Side-chain swaps in a minibinder against a bacterial HU family DNA-binding protein

The target was a bacterial HU family DNA-binding protein.

Target sequence: MNKSQLIDQIAGAAELSKADATRALDAITSTITSELANGGKVEIVGFGKFEAKQRAARTGRNPATGEPLEIAASVQPSFKAGKALKDACNQ

Starting binder sequence: MNSKSSKKGRLEKIERIARASAPTLGEILTEILSRKGVDPEEIEKIVKIAEKAFIAWAKIIAKALSS

Nothing here was measured; every structure and outcome is a computed prediction.

1. It seemed from the model that L29->A with F54->I left affinity lower. Binder L29 had rested against target I28 and T31, and binder F54 against target I44 and F47. The variant could not be placed reliably. Both swaps removed hydrophobic bulk, a plausible cause, though their effects were not separated. The starting design remained the parent sequence.

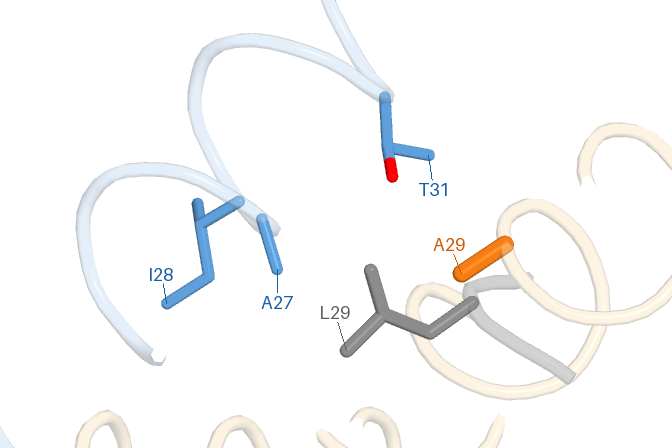
L29->A beside target A27, I28 and T31, with the old side chain gray, the new one orange and target residues blue. These views use one predicted model apiece and draw its polar contacts as dashes; the text goes by what most predictions agree on, which may be fewer bonds.

2. The predicted outcome of I32->N was a more stable complex. In the binder's first helix, isoleucine had simply leaned on target T31, whereas asparagine kept that contact and added a hydrogen bond. An amide probably suited the threonine hydroxyl better. Elsewhere, binder T24 reached target I44, and binder R10 traded a hydrogen bond to target Q91 for contact with C89. This became the parent sequence.

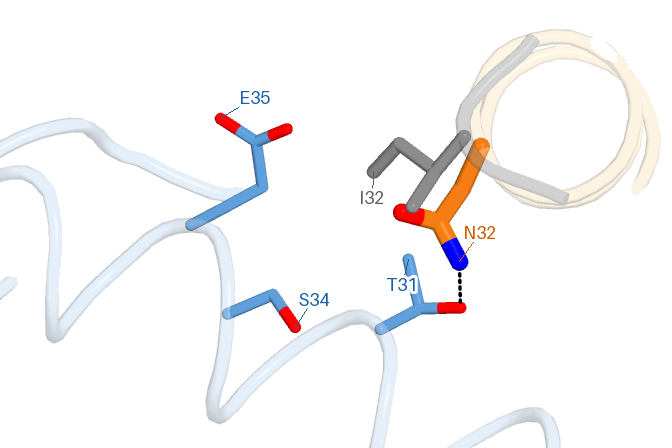
I32->N with target T31, S34 and E35.

3. With S21->E, K52->Y and A56->D, affinity was estimated to be far lower than that of the parent sequence. Binder S21 had hydrogen-bonded to the target V45 backbone, K52 had lain against target L16, and A56 against target I10 and A13. No dependable complex emerged. A carboxylate facing those last, nonpolar residues could have been costly, but the other swaps may have contributed.

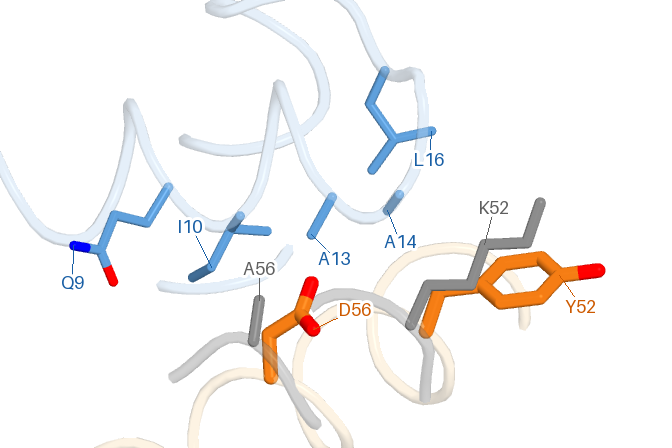
A56->D and K52->Y near target I10, A13, A14 and L16.

4. Per the model, A56->G with I60->Y probably lowered affinity. Binder A56 had touched target I10 and A13, while binder I60 had covered target M1, L6, Q9 and I10. The new binding arrangement was uncertain. Glycine may have loosened the second helix, or tyrosine may have fitted poorly, and neither was kept.

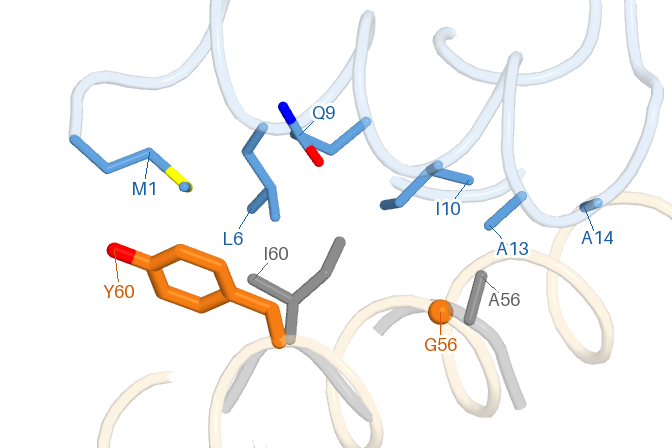
I60->Y and A56->G, overlaid on the earlier design's pose, near target M1, L6, Q9, I10 and A13.

5. The model suggested that T24->S with A56->P left affinity higher than before. Binder S24 retained threonine's contact with target I44 and added a hydrogen bond to the V45 backbone. Binder P56 reached target A14 as well as I10 and A13, and binder I61 gained target F47 and F79. Proline often disrupts helices, but its compact, nonpolar ring may have suited this surface. Either swap could have driven the gain, and both were carried forward.

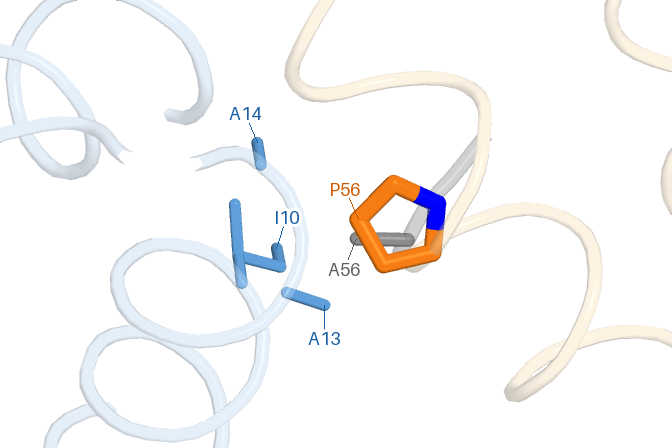
A56->P with target I10, A13 and A14.

6. R10->K with F54->L appeared to leave predicted affinity lower. Binder R10 had touched target A88 and C89 and hydrogen-bonded to the Q91 backbone, while lysine engaged only C89. Binder L54 kept target F47 but lost I44, and binder W57 lost target L6 and I10. The smaller side chains perhaps spanned their sites less well.

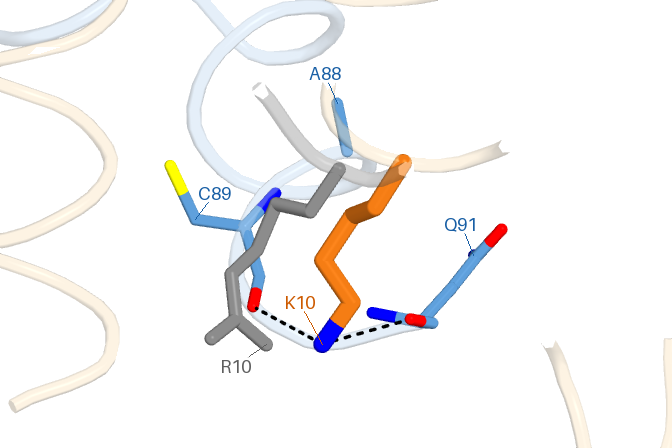
R10->K with target A88, C89 and Q91.

7. The variant carrying R10->K and S21->E had a lower estimated affinity than the parent sequence. Binder K10 again hydrogen-bonded to the backbone of target C89 instead of Q91. Binder E21 lay against target I44 and V45 without serine's hydrogen bonds to the V45 and F47 backbone, and binder S24 lost its hold too. Glutamate may have crowded this spot, although the lysine could share the blame.

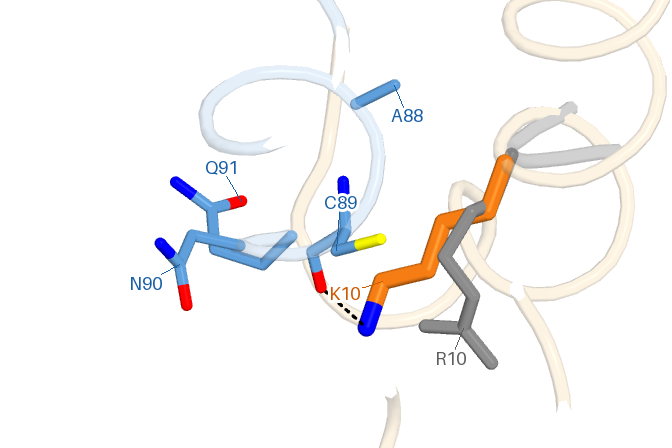
R10->K with target A88, C89, N90 and Q91.

8. Per the model, I14->P with I61->Q probably lowered affinity sharply. Binder I14 had met target L85, and binder I61 the rings of target F47 and F79. The variant had no trustworthy placement. Proline may have distorted the first helix, and glutamine offered a polar group to an aromatic surface.

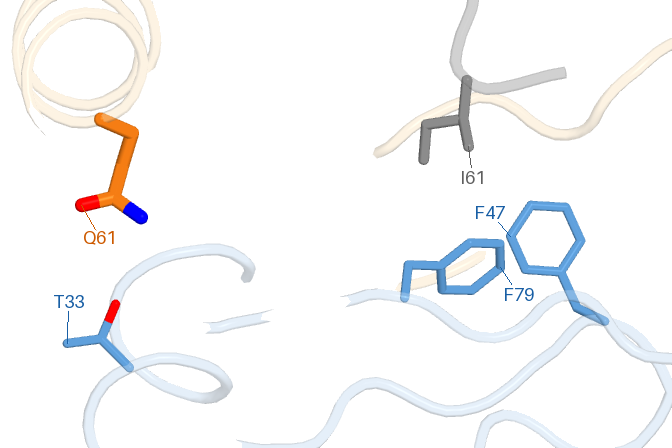
I61->Q, overlaid on the earlier design's pose, near target T33, F47 and F79.

9. The model suggested that K52->W alone left affinity lower than before. Lysine had lain along target L16, presumably using its hydrocarbon stem. Tryptophan contacted target A14 instead, and binder W57 lost target I10. The rigid ring system apparently fitted less well than the flexible chain, despite offering more hydrophobic surface.

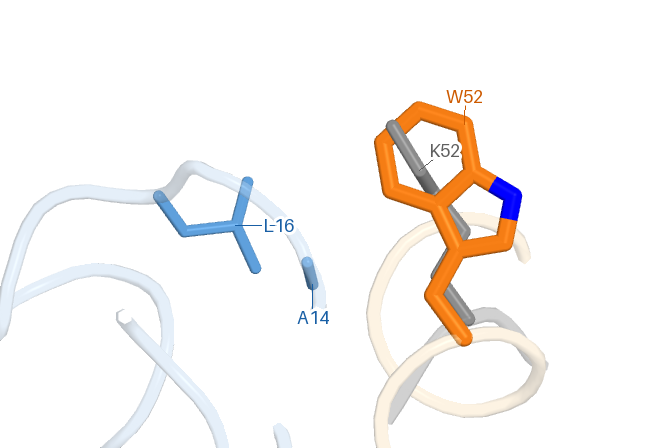
K52->W with target A14 and L16.

10. The computed outcome of K45->E with W57->L was a stabilized complex. Binder K45 had put a positive charge near target R23, and glutamate turned that likely repulsion into a salt bridge. Binder L57 kept target I10 and I28 but gave up tryptophan's contacts with target L6 and L25. The charge reversal was the easier explanation, though it was never tested alone. Both swaps entered the parent sequence.

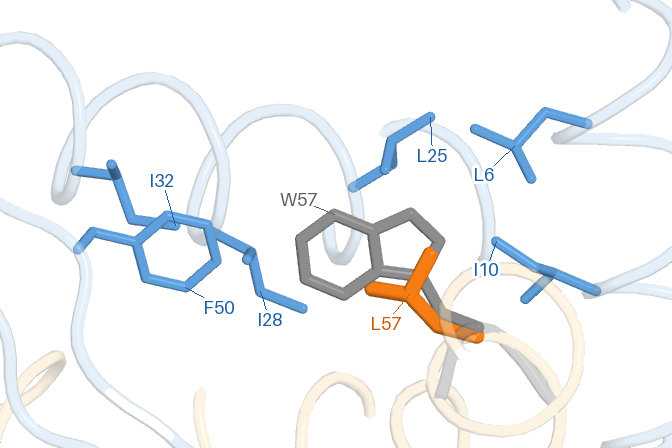
W57->L among target L6, I10, L25 and I28.

11. With L29->M, K52->F and A53->R, affinity was estimated to fall far below that of the parent sequence. Binder L29 had contacted target A27, I28 and T31, and binder K52 target L16. Binder A53 had only grazed target I10, A14, L16 and A24. No convincing bound structure resulted, possibly because that nonpolar recess had little room for a long, charged arginine.

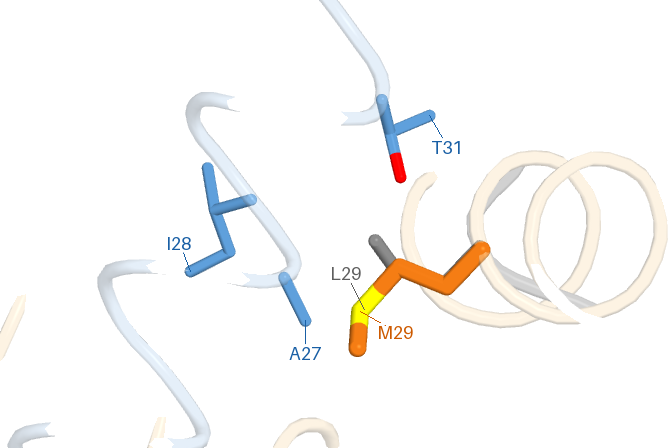
L29->M with target A27, I28 and T31.

12. Per the model, S6->K, G9->V and K13->A together probably boosted affinity. Binder positions 6 and 9 had made no lasting contact, but now V9 rested on target Q91 and K6 brushed it. Binder A13 gave up lysine's hydrogen bond to target Q91 and settled against target A88. Closer packing may have helped, as may removing a glycine from the helix. All three were kept.

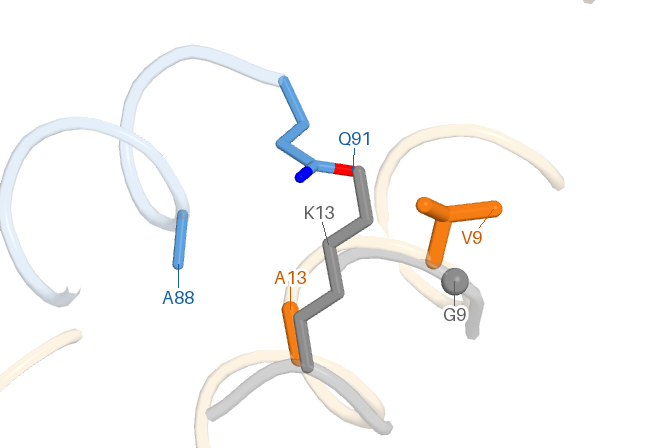
K13->A and G9->V with target A88 and Q91.

13. The model suggested that S21->A, K59->I and S67->Q left affinity about where it was. Binder A21 lost the hydrogen bond to the target V45 backbone and only skimmed that region, while binder positions 59 and 67 stayed off the interface. The bond therefore seemed dispensable, unless the other swaps compensated. The parent sequence was unchanged.

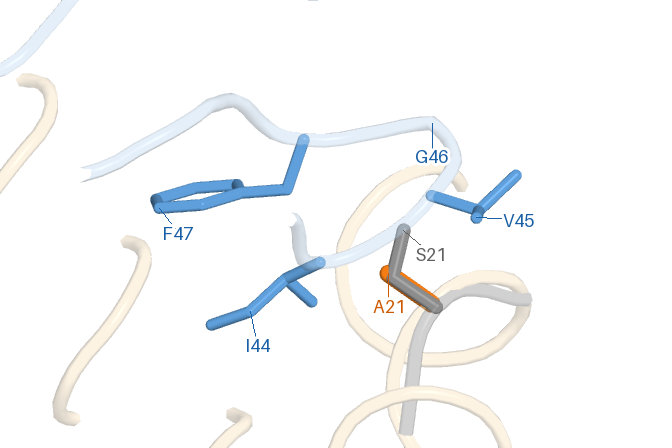
S21->A with target I44, V45, G46 and F47.

14. It seemed that S5->E with I17->L left modelled affinity higher. Binder position 5 had no steady partner before or after. Binder L17 kept isoleucine's contacts with target F47 and A84 and added G46 and L85, while binder I14 shifted from target L85 to A88. Leucine's shape probably filled this patch better, though an indirect contribution from E5 remained possible. Both were carried forward.

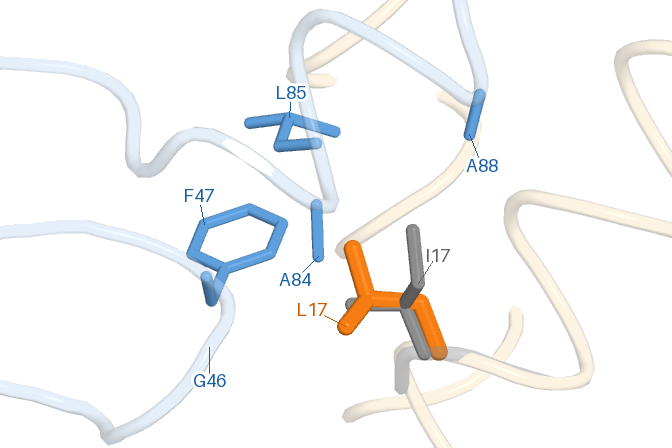
I17->L with target G46, F47, A84 and L85.

15. The predicted outcome of R35->Y with A58->D was a greatly destabilized complex. Binder R35 had formed a salt bridge with target E35, and binder A58 had sat against target F47. The new contacts could not be read reliably, but losing an ion pair and pressing a carboxylate against an aromatic ring were both plausible costs.

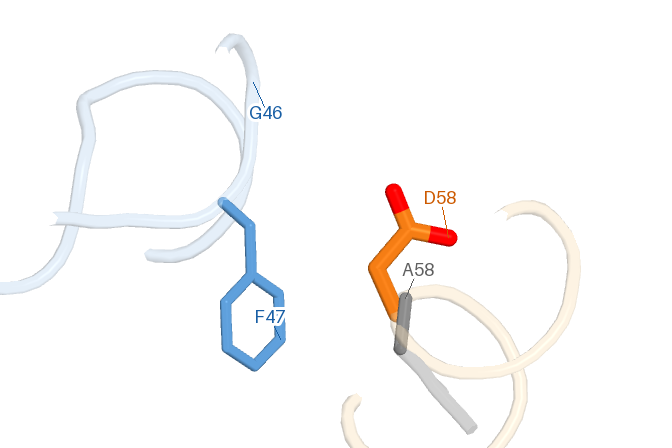
A58->D with target G46 and F47.

16. For L29->V with A53->D, estimated affinity was far lower than that of the parent sequence. Binder L29 had reached target I28 and T31, and binder A53 had lightly touched target I10, A14, L16 and A24. The model found no clear way to seat the variant. Valine may have been too short, and aspartate, like arginine earlier, put a charge in nonpolar surroundings.

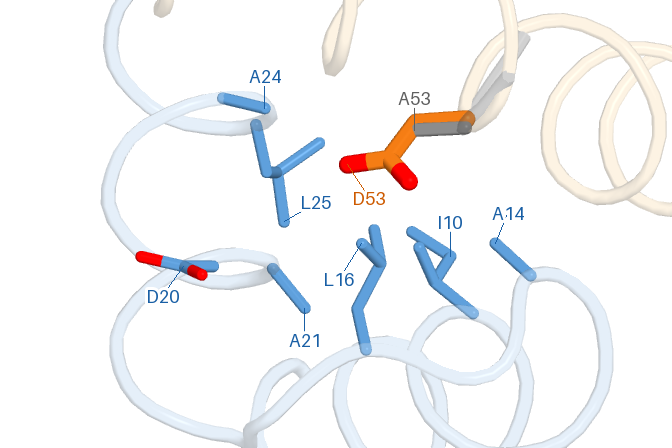
A53->D among target I10, A14, L16, D20 and A24.

17. Per the model, L11->D with A62->G probably reduced affinity. Binder position 11 had no stable target contact in either form. Binder A62 had grazed target L85 and C89, and glycine grazed only C89. Elsewhere, binder R10, I14 and L65 lost packing against target Q91, A88 and F79, respectively. The effect was perhaps indirect, since both new residues favor helices less.

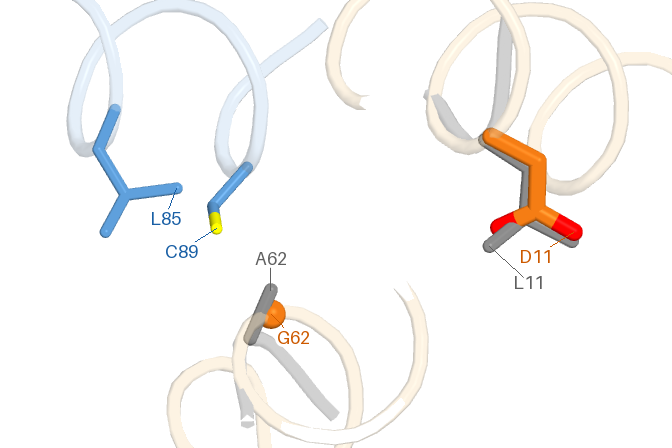
A62->G and L11->D, shown with target L85 and C89.

18. The model suggested that A13->K with P56->V left affinity much lower than before. Binder K13 left target A88 and regained its hydrogen bond to Q91. Binder V56 touched target I10, A13 and A14, just as proline had. Binder K52 lost target L16 and binder I61 lost target F47, hinting at a shifted fit, but the contacts did not readily explain so large a drop.

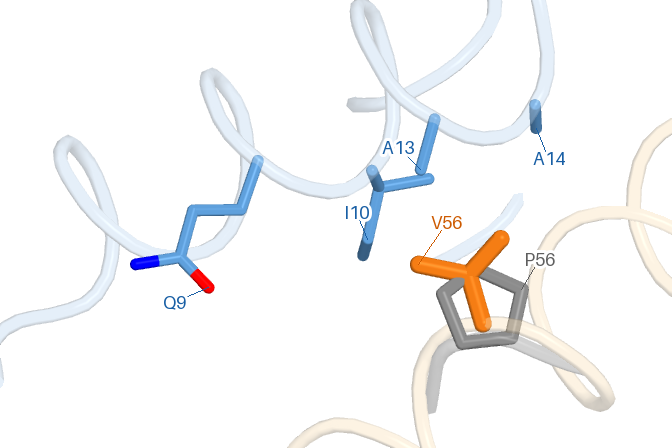
P56->V with target Q9, I10, A13 and A14.

19. L17->F, N32->L and F54->D together appeared to leave predicted affinity far lower. Binder L17 had fitted against target G46, F47, A84 and L85, binder N32 had hydrogen-bonded to target T31 and S34, and binder F54 had covered target I44 and F47. No reliable complex was obtained. Crowding, lost hydrogen bonds and a buried charge could each have contributed.

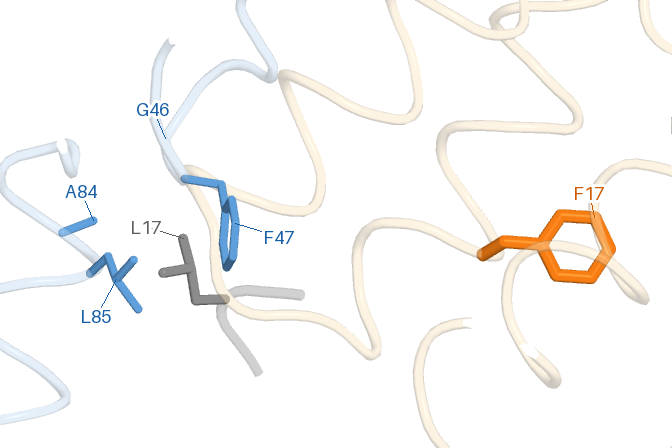
L17->F, overlaid on the earlier design's pose, near target G46, F47, A84 and L85.

The best design was variant 14, predicted to bind far better than the start and with a confidently modelled interface. It carried S5->E, S6->K, G9->V, K13->A, I17->L, T24->S, I32->N, K45->E, A56->P and W57->L.

Final binder sequence: MNSKEKKKVRLEAIERLARASAPSLGEILTENLSRKGVDPEEIEEIVKIAEKAFIPLAKIIAKALSS

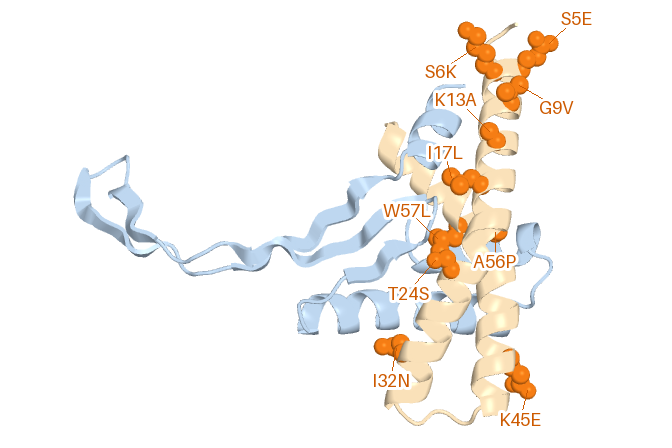
The final complex, with the target pale blue, the binder pale orange and side chains that differ from the start as orange spheres.

For this target, the predictions favored a broad hydrophobic face spread over both binder helices, although most swaps came in groups and individual preferences are inferred. Binder L17, F54, A58 and I61 gathered around target F47, with leucine favored at 17 and phenylalanine at 54. Binder L25, L29 and A50 met target I28. Binder I49, K52, P56, L57 and I60 covered the target's N-terminal region, where a flexible chain at 52, a small residue at 53 and proline at 56 fared best. Near the target's C-terminus, the favored binder set was V9, R10, A13 and I14.

Polar side chains were favored where they had a matching partner: binder N32 with target T31 and S34, binder S24 with the target V45 backbone, binder E45 with target R23, and binder R35 with target E35. At binder position 21, small size seemed to matter more than hydrogen bonding.

The predictions argued against charges at binder positions 53, 54, 56 and 58, aromatic rings at 52, shortening L29, and new glycines in the helices. Proline appeared to depend on its site, featuring in a predicted gain at 56 and a large predicted loss at 14.